# Interface chemistry of a minibinder against DNMP kinase

This site on DNMP kinase mixes aromatic and aliphatic side chains with charges of both signs, spread over helices and loops. A binder must fit that uneven surface while compensating for the water it displaces from polar groups. Here an 89-residue minibinder is varied, and each trial is compared with the baseline, the best design so far. All structures and outcomes come from prediction rather than measurement.

Target sequence: MSYKIGLIGLAGSGKDTVAVILQEALKERGQVFEIDRYAGLLKEAARQVFGENFDDRNVKEVDKFVDLHLADKIIDATDYVYLKLNRSDIDLDEWNTLCQEHIDSCTWMSPRKFQQLLGTEVGREIDPDIWVNYLKNQDRNLIIPDVRFGNEDVDFNILITRHPVPQGKLHASEVYAAELQLSDNPYDYVDYVIHNDGSIEDLKRKVQQLVNKIKV

Starting binder sequence: MSSKLLEKIEEAAKENQFSEDEKQWAIESIEKIIDNYRELGGDRVKTIGDLDKAYFDEKFFKAADSELFLATLVELFQQFLQIEAEANQ

Predicted structure:
């Protein structure tokens, strides 16, 4: 049985840094963990369609006209995702119908729009938990730094906080992390809390304390 | 549902240019969120953490901008909590 460690935190809290430090600390103790994300399969599909720079700030929102070449890439990428999901209970005809209805019908497509349509209008229409289940079903130990909700099933859940809290309107995916950070007792909701308000060396020490808590 | 909360839903629907269908979906969705909140013993943090469960009504996925729709539901739930706190003083 593989073990899943989730990281929750606002943008800028250092989740990705903690993931790398945690991976190395676990490796020092003979435990091999990979870092993967709930959105990882969707991002790989977008990379196949739009290229290595698909997630760049100046690219990810830019619509491209869907000519025959791009349309072929989109079909190949949605086929790839279906095959990677490897779910015998997911009907290929239903998958293709949803892709045709929501994705192939678009005259213009951006990397973000493609991921949203494939992730929500196709994937979550079939199985609301499809992307959570994809990672849960992987037979490898994972550190998952993009946990967004309390129902994203992991074995050990870590809140990472950093002050000051970013100003401005929160993305919907960050509201839970904000509520946790502002709660009176975050230990009611998560298994561990790392306050990332110091140096990188402070963070490494806190991760070493955390690794002593995790019994894989 | 209180008339104060319905007024906030109307304001949010106008501000975010929701269709009549999206406005009705918001009403139904916020009622489910509130029901879940009460089932969780009034735990706002768990309620927000469970929004994915409450959000999975098929109507959410039909919204023109599902991220804006979810953000709006979170804001409306926070306004419900404020209205309820004021009513209990």
């Amino acid at each position: 049985m593989s073990y899943k460690i989730g990281l929750i935190g606002l943008a800028g809290s250092g989740k990705d840094t903690v993931a790398v430090i945690l991976q190395e600390a676990l490796k020092e103790r003979g435990q091999v963990f990979e870092i993967d994300r709930y959105a990882g399969l969707l991002k790989e599909a977008a990379r196949q369609v739009f290229g290595e720079n698909f997630d760049d700030r100046n690219v990810k929102e830019v619509d491209k006209f869907v000519d025959l070449h791009l349309a072929d890439k989109i079909i190949d990428a949605t086929d790839y995702v279906y095959l990677k999901l490897n779910r015998s209970d997911i009907d290929l005809d239903e998958w293709n119908t949803l892709c045709q209805e929501h994705i192939d019908s678009c005259t213009w497509m951006s990397p973000r729009k493609f991921q949203q349509l494939l992730g929500t209008e196709v994937g979550r229409e079939i199985d609301p938990d499809i992307w959570v289940n994809y990672l849960k079903n992987q037979d490898r130990n994972l550190i998952i730094p993009d946990v967004r909700f309390g129902n994203e099933d992991v074995d050990f859940n870590i809140l990472i906080t950093r002050h000051p809290v970013p100003q401005g309107k929160l993305h919907a995916s960050e509201v839970y992390a904000a509520e946790l950070q502002l709660s009176d007792n975050p230990y009611d909701y998560v298994d561990y809390v790392i306050h990332n308000d110091g140096s990188i060396e402070d963070l490494k020490r806190k991760v070493q304390q955390l690794v002593n808590k995790i019994k894989v | 549902m209180s008339s104060k909360l319905l007024e906030k839903i109307e304001e949010a629907a106008k501000e975010n240019q929701f269709s009549e269908d999206e406005k009705q979906w918001a009403i139904e969705s916020i009622e489910k969120i509130i029901d879940n909140y009460r089932e969780l013993g009034g735990d706002r943090v768990k309620t927000i953490g469970d929004l994915d469960k409450a959000y999975f009504d098929e109507k959410f996925f039909k919204a023109a901008d599902s991220e804006l729709f979810l953000a709006t539901l979170v804001e409306l739930f926070q306004q419900f909590l404020q209205i309820e706190a004021e009513a209990n003083q």

## Valine 45 to methionine, valine 74 to tryptophan

Once these mutations are introduced, predicted binding weakens. In the baseline, binder Val45 rests against target Tyr176, Leu180 and Tyr189, and binder Val74 against target Val175. The variant cannot be placed reliably. Crowding is plausible, but neither mutation can be blamed alone.

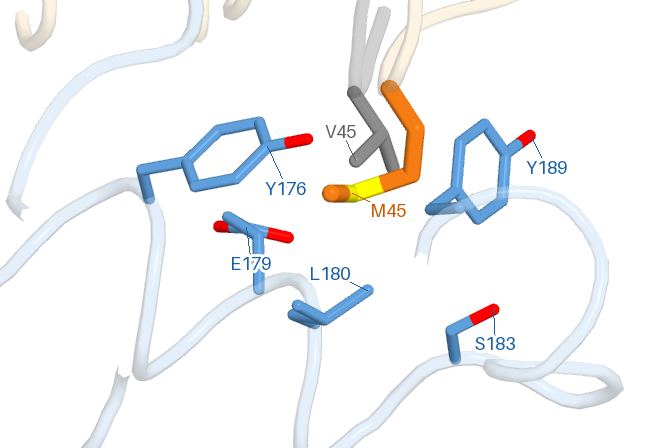
Valine 45 (gray, old) to methionine (orange, new), with target Tyr176, Leu180 and Tyr189 in blue. Only one of the repeated predictions is pictured each time, with dashes for its possible hydrogen bonds; the text goes by what most predictions agree on, which may be fewer bonds.

## Isoleucine 48 to threonine

Computed against the baseline, this mutation is negative for binding. Binder Ile48 lies across target Val175, Tyr176 and Glu179. Threonine yields no dependable pose; its smaller, more polar side chain probably suits this patch less well.

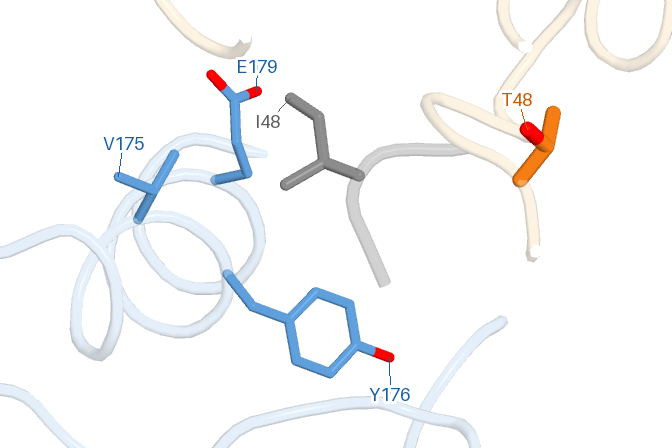
Isoleucine 48 to threonine, overlaid on the baseline pose beside target Val175, Tyr176 and Glu179.

## Valine 45 to tyrosine

For this variant, we expect weaker binding than the baseline's. Its placement is uncertain, but the result suggests that the space among target Tyr176, Leu180 and Tyr189 prefers a compact side chain, consistent with the methionine trial.

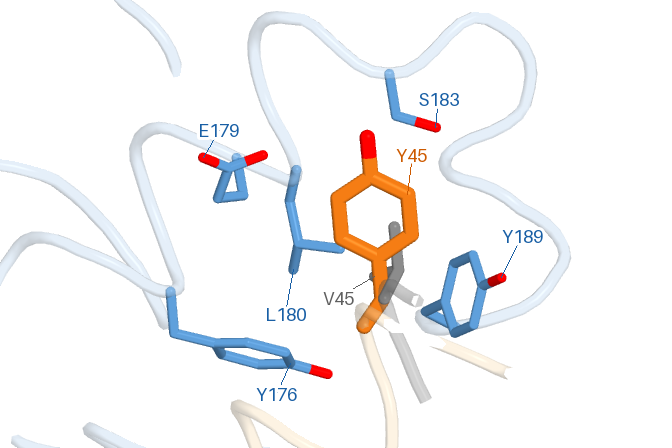
Valine 45 to tyrosine, with target Tyr176, Leu180 and Tyr189.

## Leucine 70 to alanine

With alanine introduced, the design becomes a weaker predicted binder. Binder Leu70 covers target Ala172, and a lone methyl group may be too short to do so, although no reliable pose confirms this.

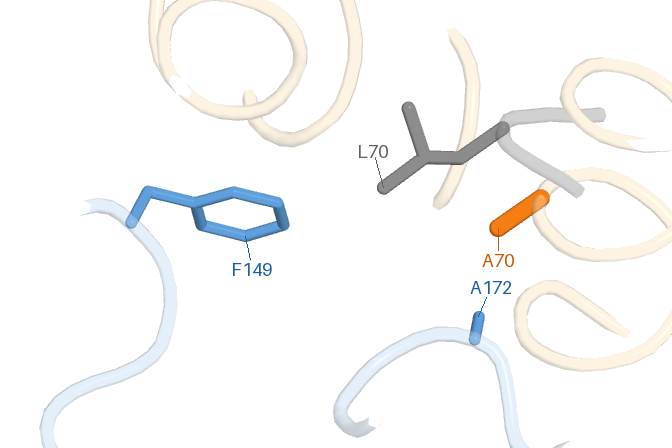
Leucine 70 to alanine, near target Phe149 and Ala172.

## Glycine 49 to threonine

The computed effect on binding is negative relative to the baseline. Binder Gly49 forms a backbone-to-backbone hydrogen bond with target Gly150. The variant's pose is unresolved, but a branched side chain could obstruct so close an approach.

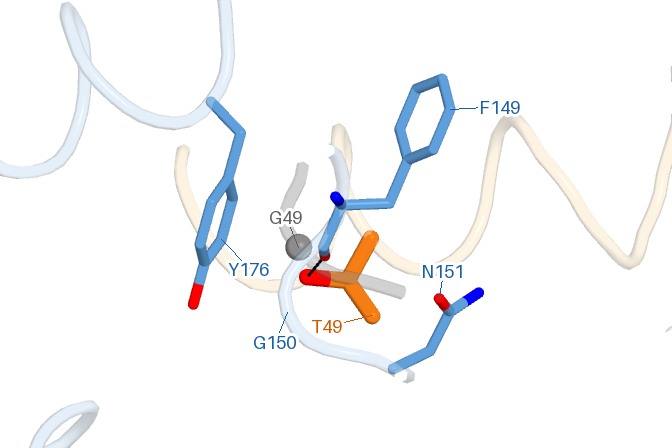
Glycine 49 to threonine, near target Phe149, Gly150 and Tyr176.

## Aspartate 52 to serine

For this variant, we expect far stronger binding, and it replaces the starting design as the baseline. Binder Asp52 forms a salt bridge with target Arg124 and contacts Phe149, but also sits near the target's negatively charged Glu152. Ser52 only grazes target Arg148, Phe149 and Ala172.

The pose shifts: binder Lys53 now pairs with target Asp129 and leans on Phe149, while binder Tyr55 reaches target Ala172. Binder Ile48, Gly49 and Phe56 respectively lose packing with target Tyr176, the hydrogen bond to Gly150 and packing with Arg124. Relief of charge repulsion, together with the new contacts, plausibly outweighs the losses.

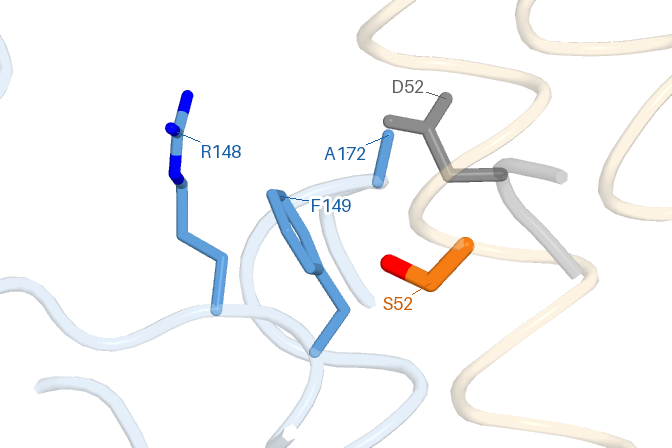
Aspartate 52 to serine, with the old binder overlaid on the new pose beside target Arg148, Phe149 and Ala172.

## Aspartate 50 to asparagine, phenylalanine 56 to glutamate

Once both are introduced, modelled binding weakens. Binder position 50 loses a faint contact with target Asn151. Binder Phe56 nestles among target Arg148, Phe149, Ala172 and Ser173, whereas glutamate keeps the Phe149 contact and forms salt bridges with target Arg124 and Arg148. Binder Asp57 also pairs with target Arg124, but binder Glu67 releases target Ala172. The added salt bridges may not repay the lost packing, though the two mutations are not separated.

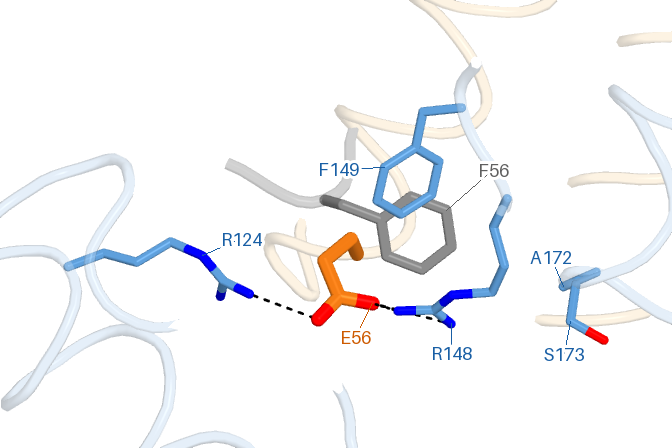
Phenylalanine 56 to glutamate, with target Arg124, Arg148, Phe149 and Ala172.

## Glycine 49 to phenylalanine

Computed against the baseline, this mutation is strongly negative for binding. Binder Gly49 lightly touches target Phe149 and Tyr176. An aromatic ring could in principle join theirs, but no trustworthy pose emerges, suggesting too little room.

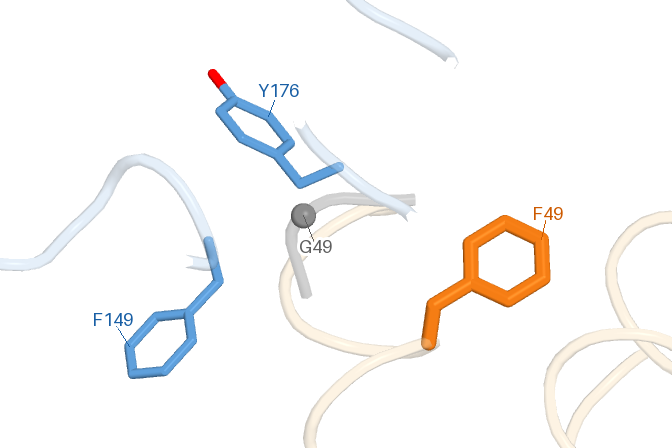
Glycine 49 to phenylalanine, overlaid on the baseline pose beside target Phe149 and Tyr176.

## Phenylalanine 56 to alanine

We expect this variant to bind more weakly than the baseline. Binder Ala56 still meets target Phe149 but loses Arg148, Ala172, Ser173 and a backbone hydrogen bond to target Arg124. This single mutation supports the inference that the ring is valuable because it spans a target loop and helix.

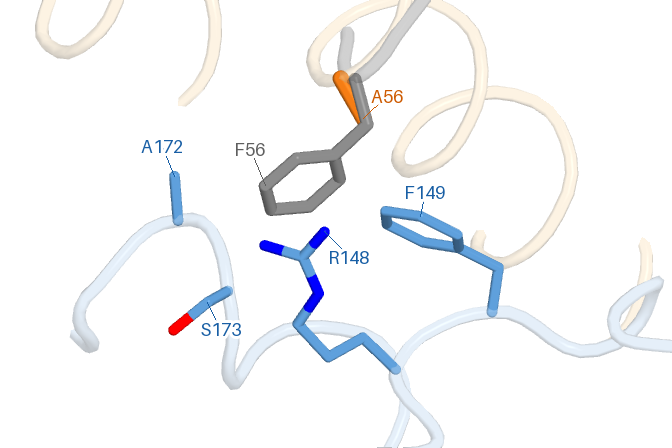
Phenylalanine 56 to alanine, with target Arg148, Phe149, Ala172 and Ser173.

## Lysine 53 to tyrosine, glutamate 58 to alanine

With these mutations, the design becomes a far weaker predicted binder. Binder Tyr53 trades the salt bridge with target Asp129 for hydrogen bonds to that residue and the target's Pro128 backbone. Binder Ala58 loses contact with target Thr120. Elsewhere, binder Val45 leaves target Tyr176, and binder Phe56 exchanges target Ala172 and Ser173 for packing against Arg124. The lost charge pair and disturbed packing may both matter, but neither mutation is isolated.

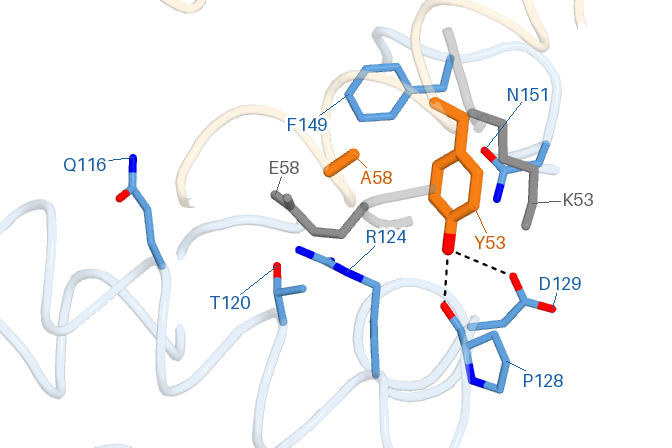
Lysine 53 to tyrosine and glutamate 58 to alanine, with target Thr120, Pro128, Asp129 and Phe149.

## Isoleucine 48 to lysine

The computed outcome is strongly negative for binding. Binder Ile48 contacts target Val175 and Glu179. Lysine could pair with that glutamate, yet gives no reliable pose. As with threonine, polarity appears to be a poor substitute for branched hydrocarbon here.

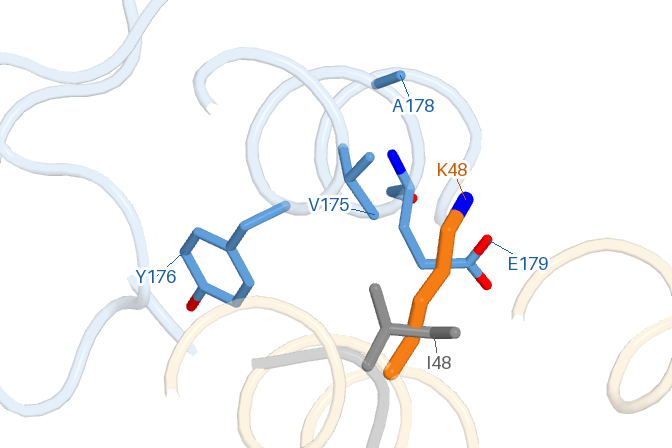
Isoleucine 48 to lysine, overlaid on the baseline pose beside target Val175 and Glu179.

## Aspartate 43 to arginine

For this variant, we expect much weaker binding than the baseline's. Binder Asp43, in a loop, lies against target Tyr189 and hydrogen-bonds to it. A longer, oppositely charged side chain probably disrupts that arrangement, though the variant's geometry is uncertain.

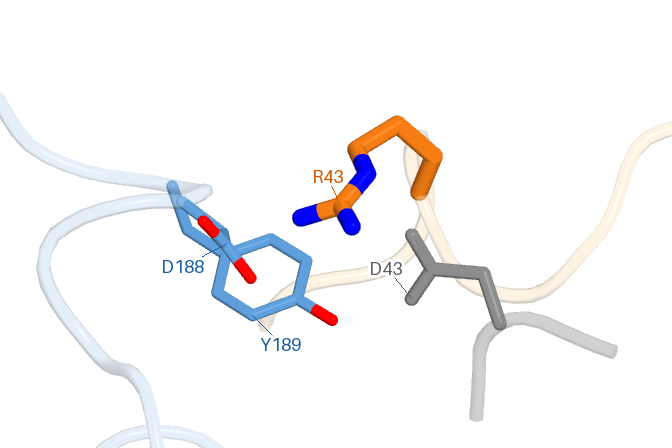
Aspartate 43 to arginine, overlaid on the baseline pose beside target Asp188 and Tyr189.

## Glutamate 58 to glycine

Once glycine is introduced, predicted binding tightens, and the mutation joins Ser52 in the baseline. This binder loop position gives up most of its contact with target Thr120, while binder Ser52 gains a hydrogen bond to the backbone of target Arg148. The local contacts do not explain the gain; a more flexible loop may let the adjoining helix settle.

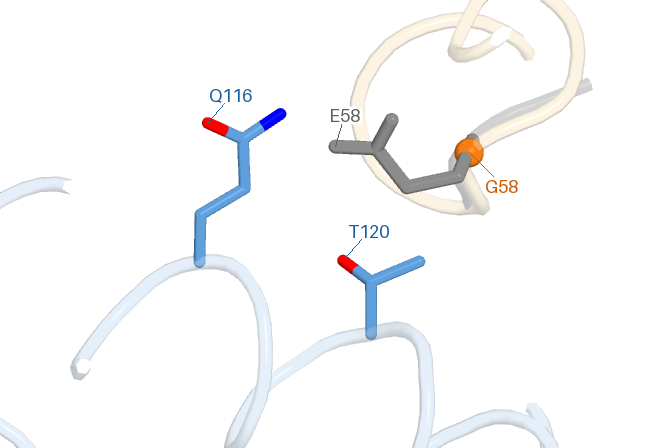
Glutamate 58 to glycine, near target Gln116 and Thr120.

## Isoleucine 48 to valine

Computed against the baseline, this mutation is flat for binding and is not kept. Binder Val48 preserves the contacts with target Val175 and Glu179. Alongside threonine and lysine, it suggests that nonpolar character matters more than isoleucine's extra carbon.

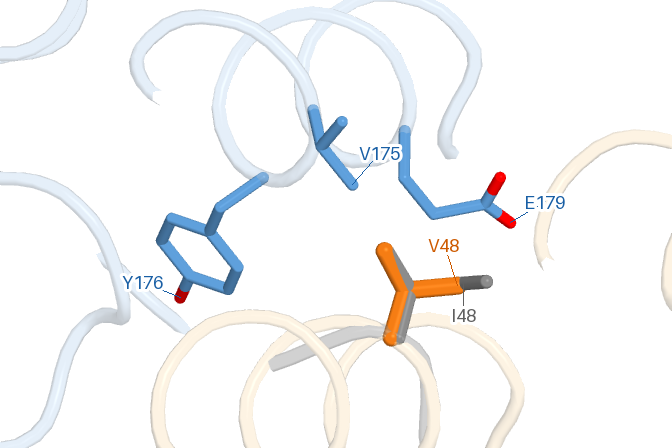
Isoleucine 48 to valine, with target Val175, Tyr176 and Glu179.

## Arginine 44 to lysine, glycine 49 to leucine

We expect this variant to bind less tightly than the baseline. Binder Lys44 retains the salt bridge with target Glu179, and binder Leu49 adds packing against target Phe149 and Tyr176. However, hydrogen bonds from binder Ser52 to target Arg148 and binder Gln78 to target Glu179 disappear. A penalty for bulk at position 49 fits the earlier trials, although lysine may contribute.

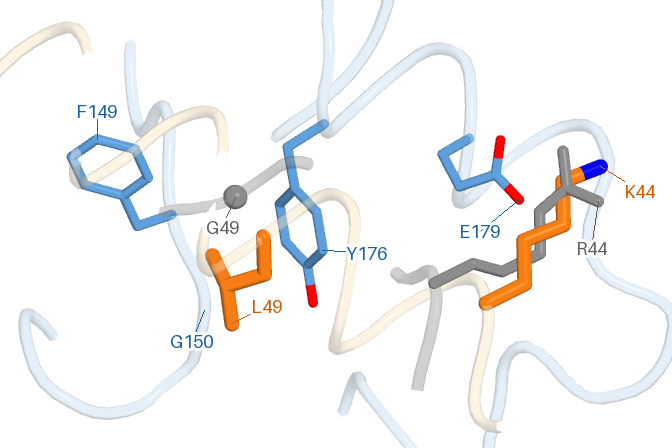
Glycine 49 to leucine and arginine 44 to lysine, with target Phe149, Tyr176 and Glu179.

## Aspartate 57 to glutamine, alanine 71 to leucine

With both introduced, the design becomes a tighter predicted binder, and both are kept. Binder Asp57 only skims the target, whereas Gln57 rests on target Pro128 and hydrogen-bonds to Asp129, as a neutral amide readily can. Binder Leu71 reaches target Leu170, where alanine makes no steady contact. Binder Val45 and Phe61 also gain contacts with target Leu180 and Thr120, respectively. Either mutation, or both, may supply the benefit.

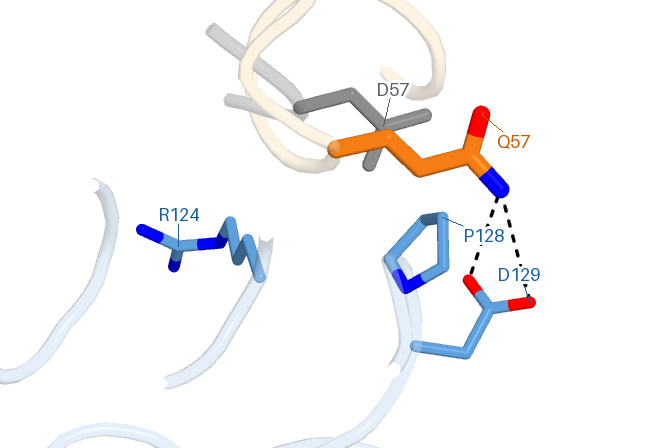
Aspartate 57 to glutamine, with target Arg124, Pro128 and Asp129.

## The final design and what the predictions favor

The best design combines aspartate 52 to serine, aspartate 57 to glutamine, glutamate 58 to glycine and alanine 71 to leucine. Its interface is confidently modelled, and its predicted binding is far better than the starting design's.

Final binder sequence: MSSKLLEKIEEAAKENQFSEDEKQWAIESIEKIIDNYRELGGDRVKTIGDLSKAYFQGKFFKAADSELFLLTLVELFQQFLQIEAEANQ

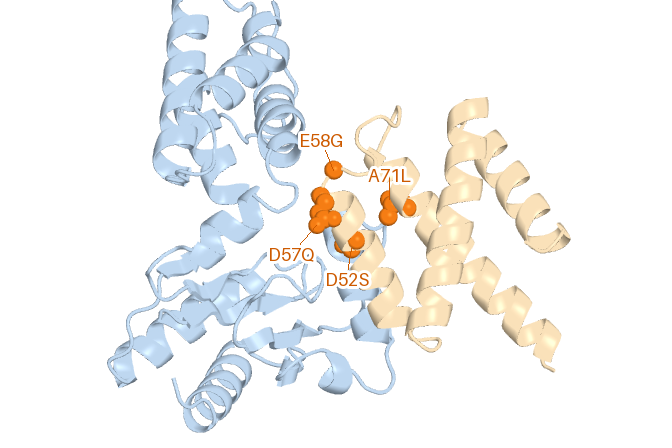
The final complex, with the target pale blue, the binder pale orange and side chains that differ from the start as orange spheres.

The predictions favor an interface carried by the binder's third helix and supported by its fourth. Its nonpolar anchors are a compact Val45 against target Tyr176, Leu180 and Tyr189, isoleucine or valine at 48 against target Val175, an aromatic Phe56 spanning target Phe149 and Ala172, and Leu70 over that same alanine.

Around these, the favored binder has Asp43 bonding to target Tyr189, a positive residue at 44 beside target Glu179, a small neutral residue at 52, and glycines at 49 and 58. Binder Gln57 and Leu71 are supported as a pair, while Lys53 and Val74 are retained without being tested alone.

The predictions disfavor bulk at binder positions 45 and 49, polarity at 48, arginine at 43, truncation at 56 or 70, and an acid at 52 near target Glu152. Extra salt bridges or packing appear not to help when they displace existing contacts.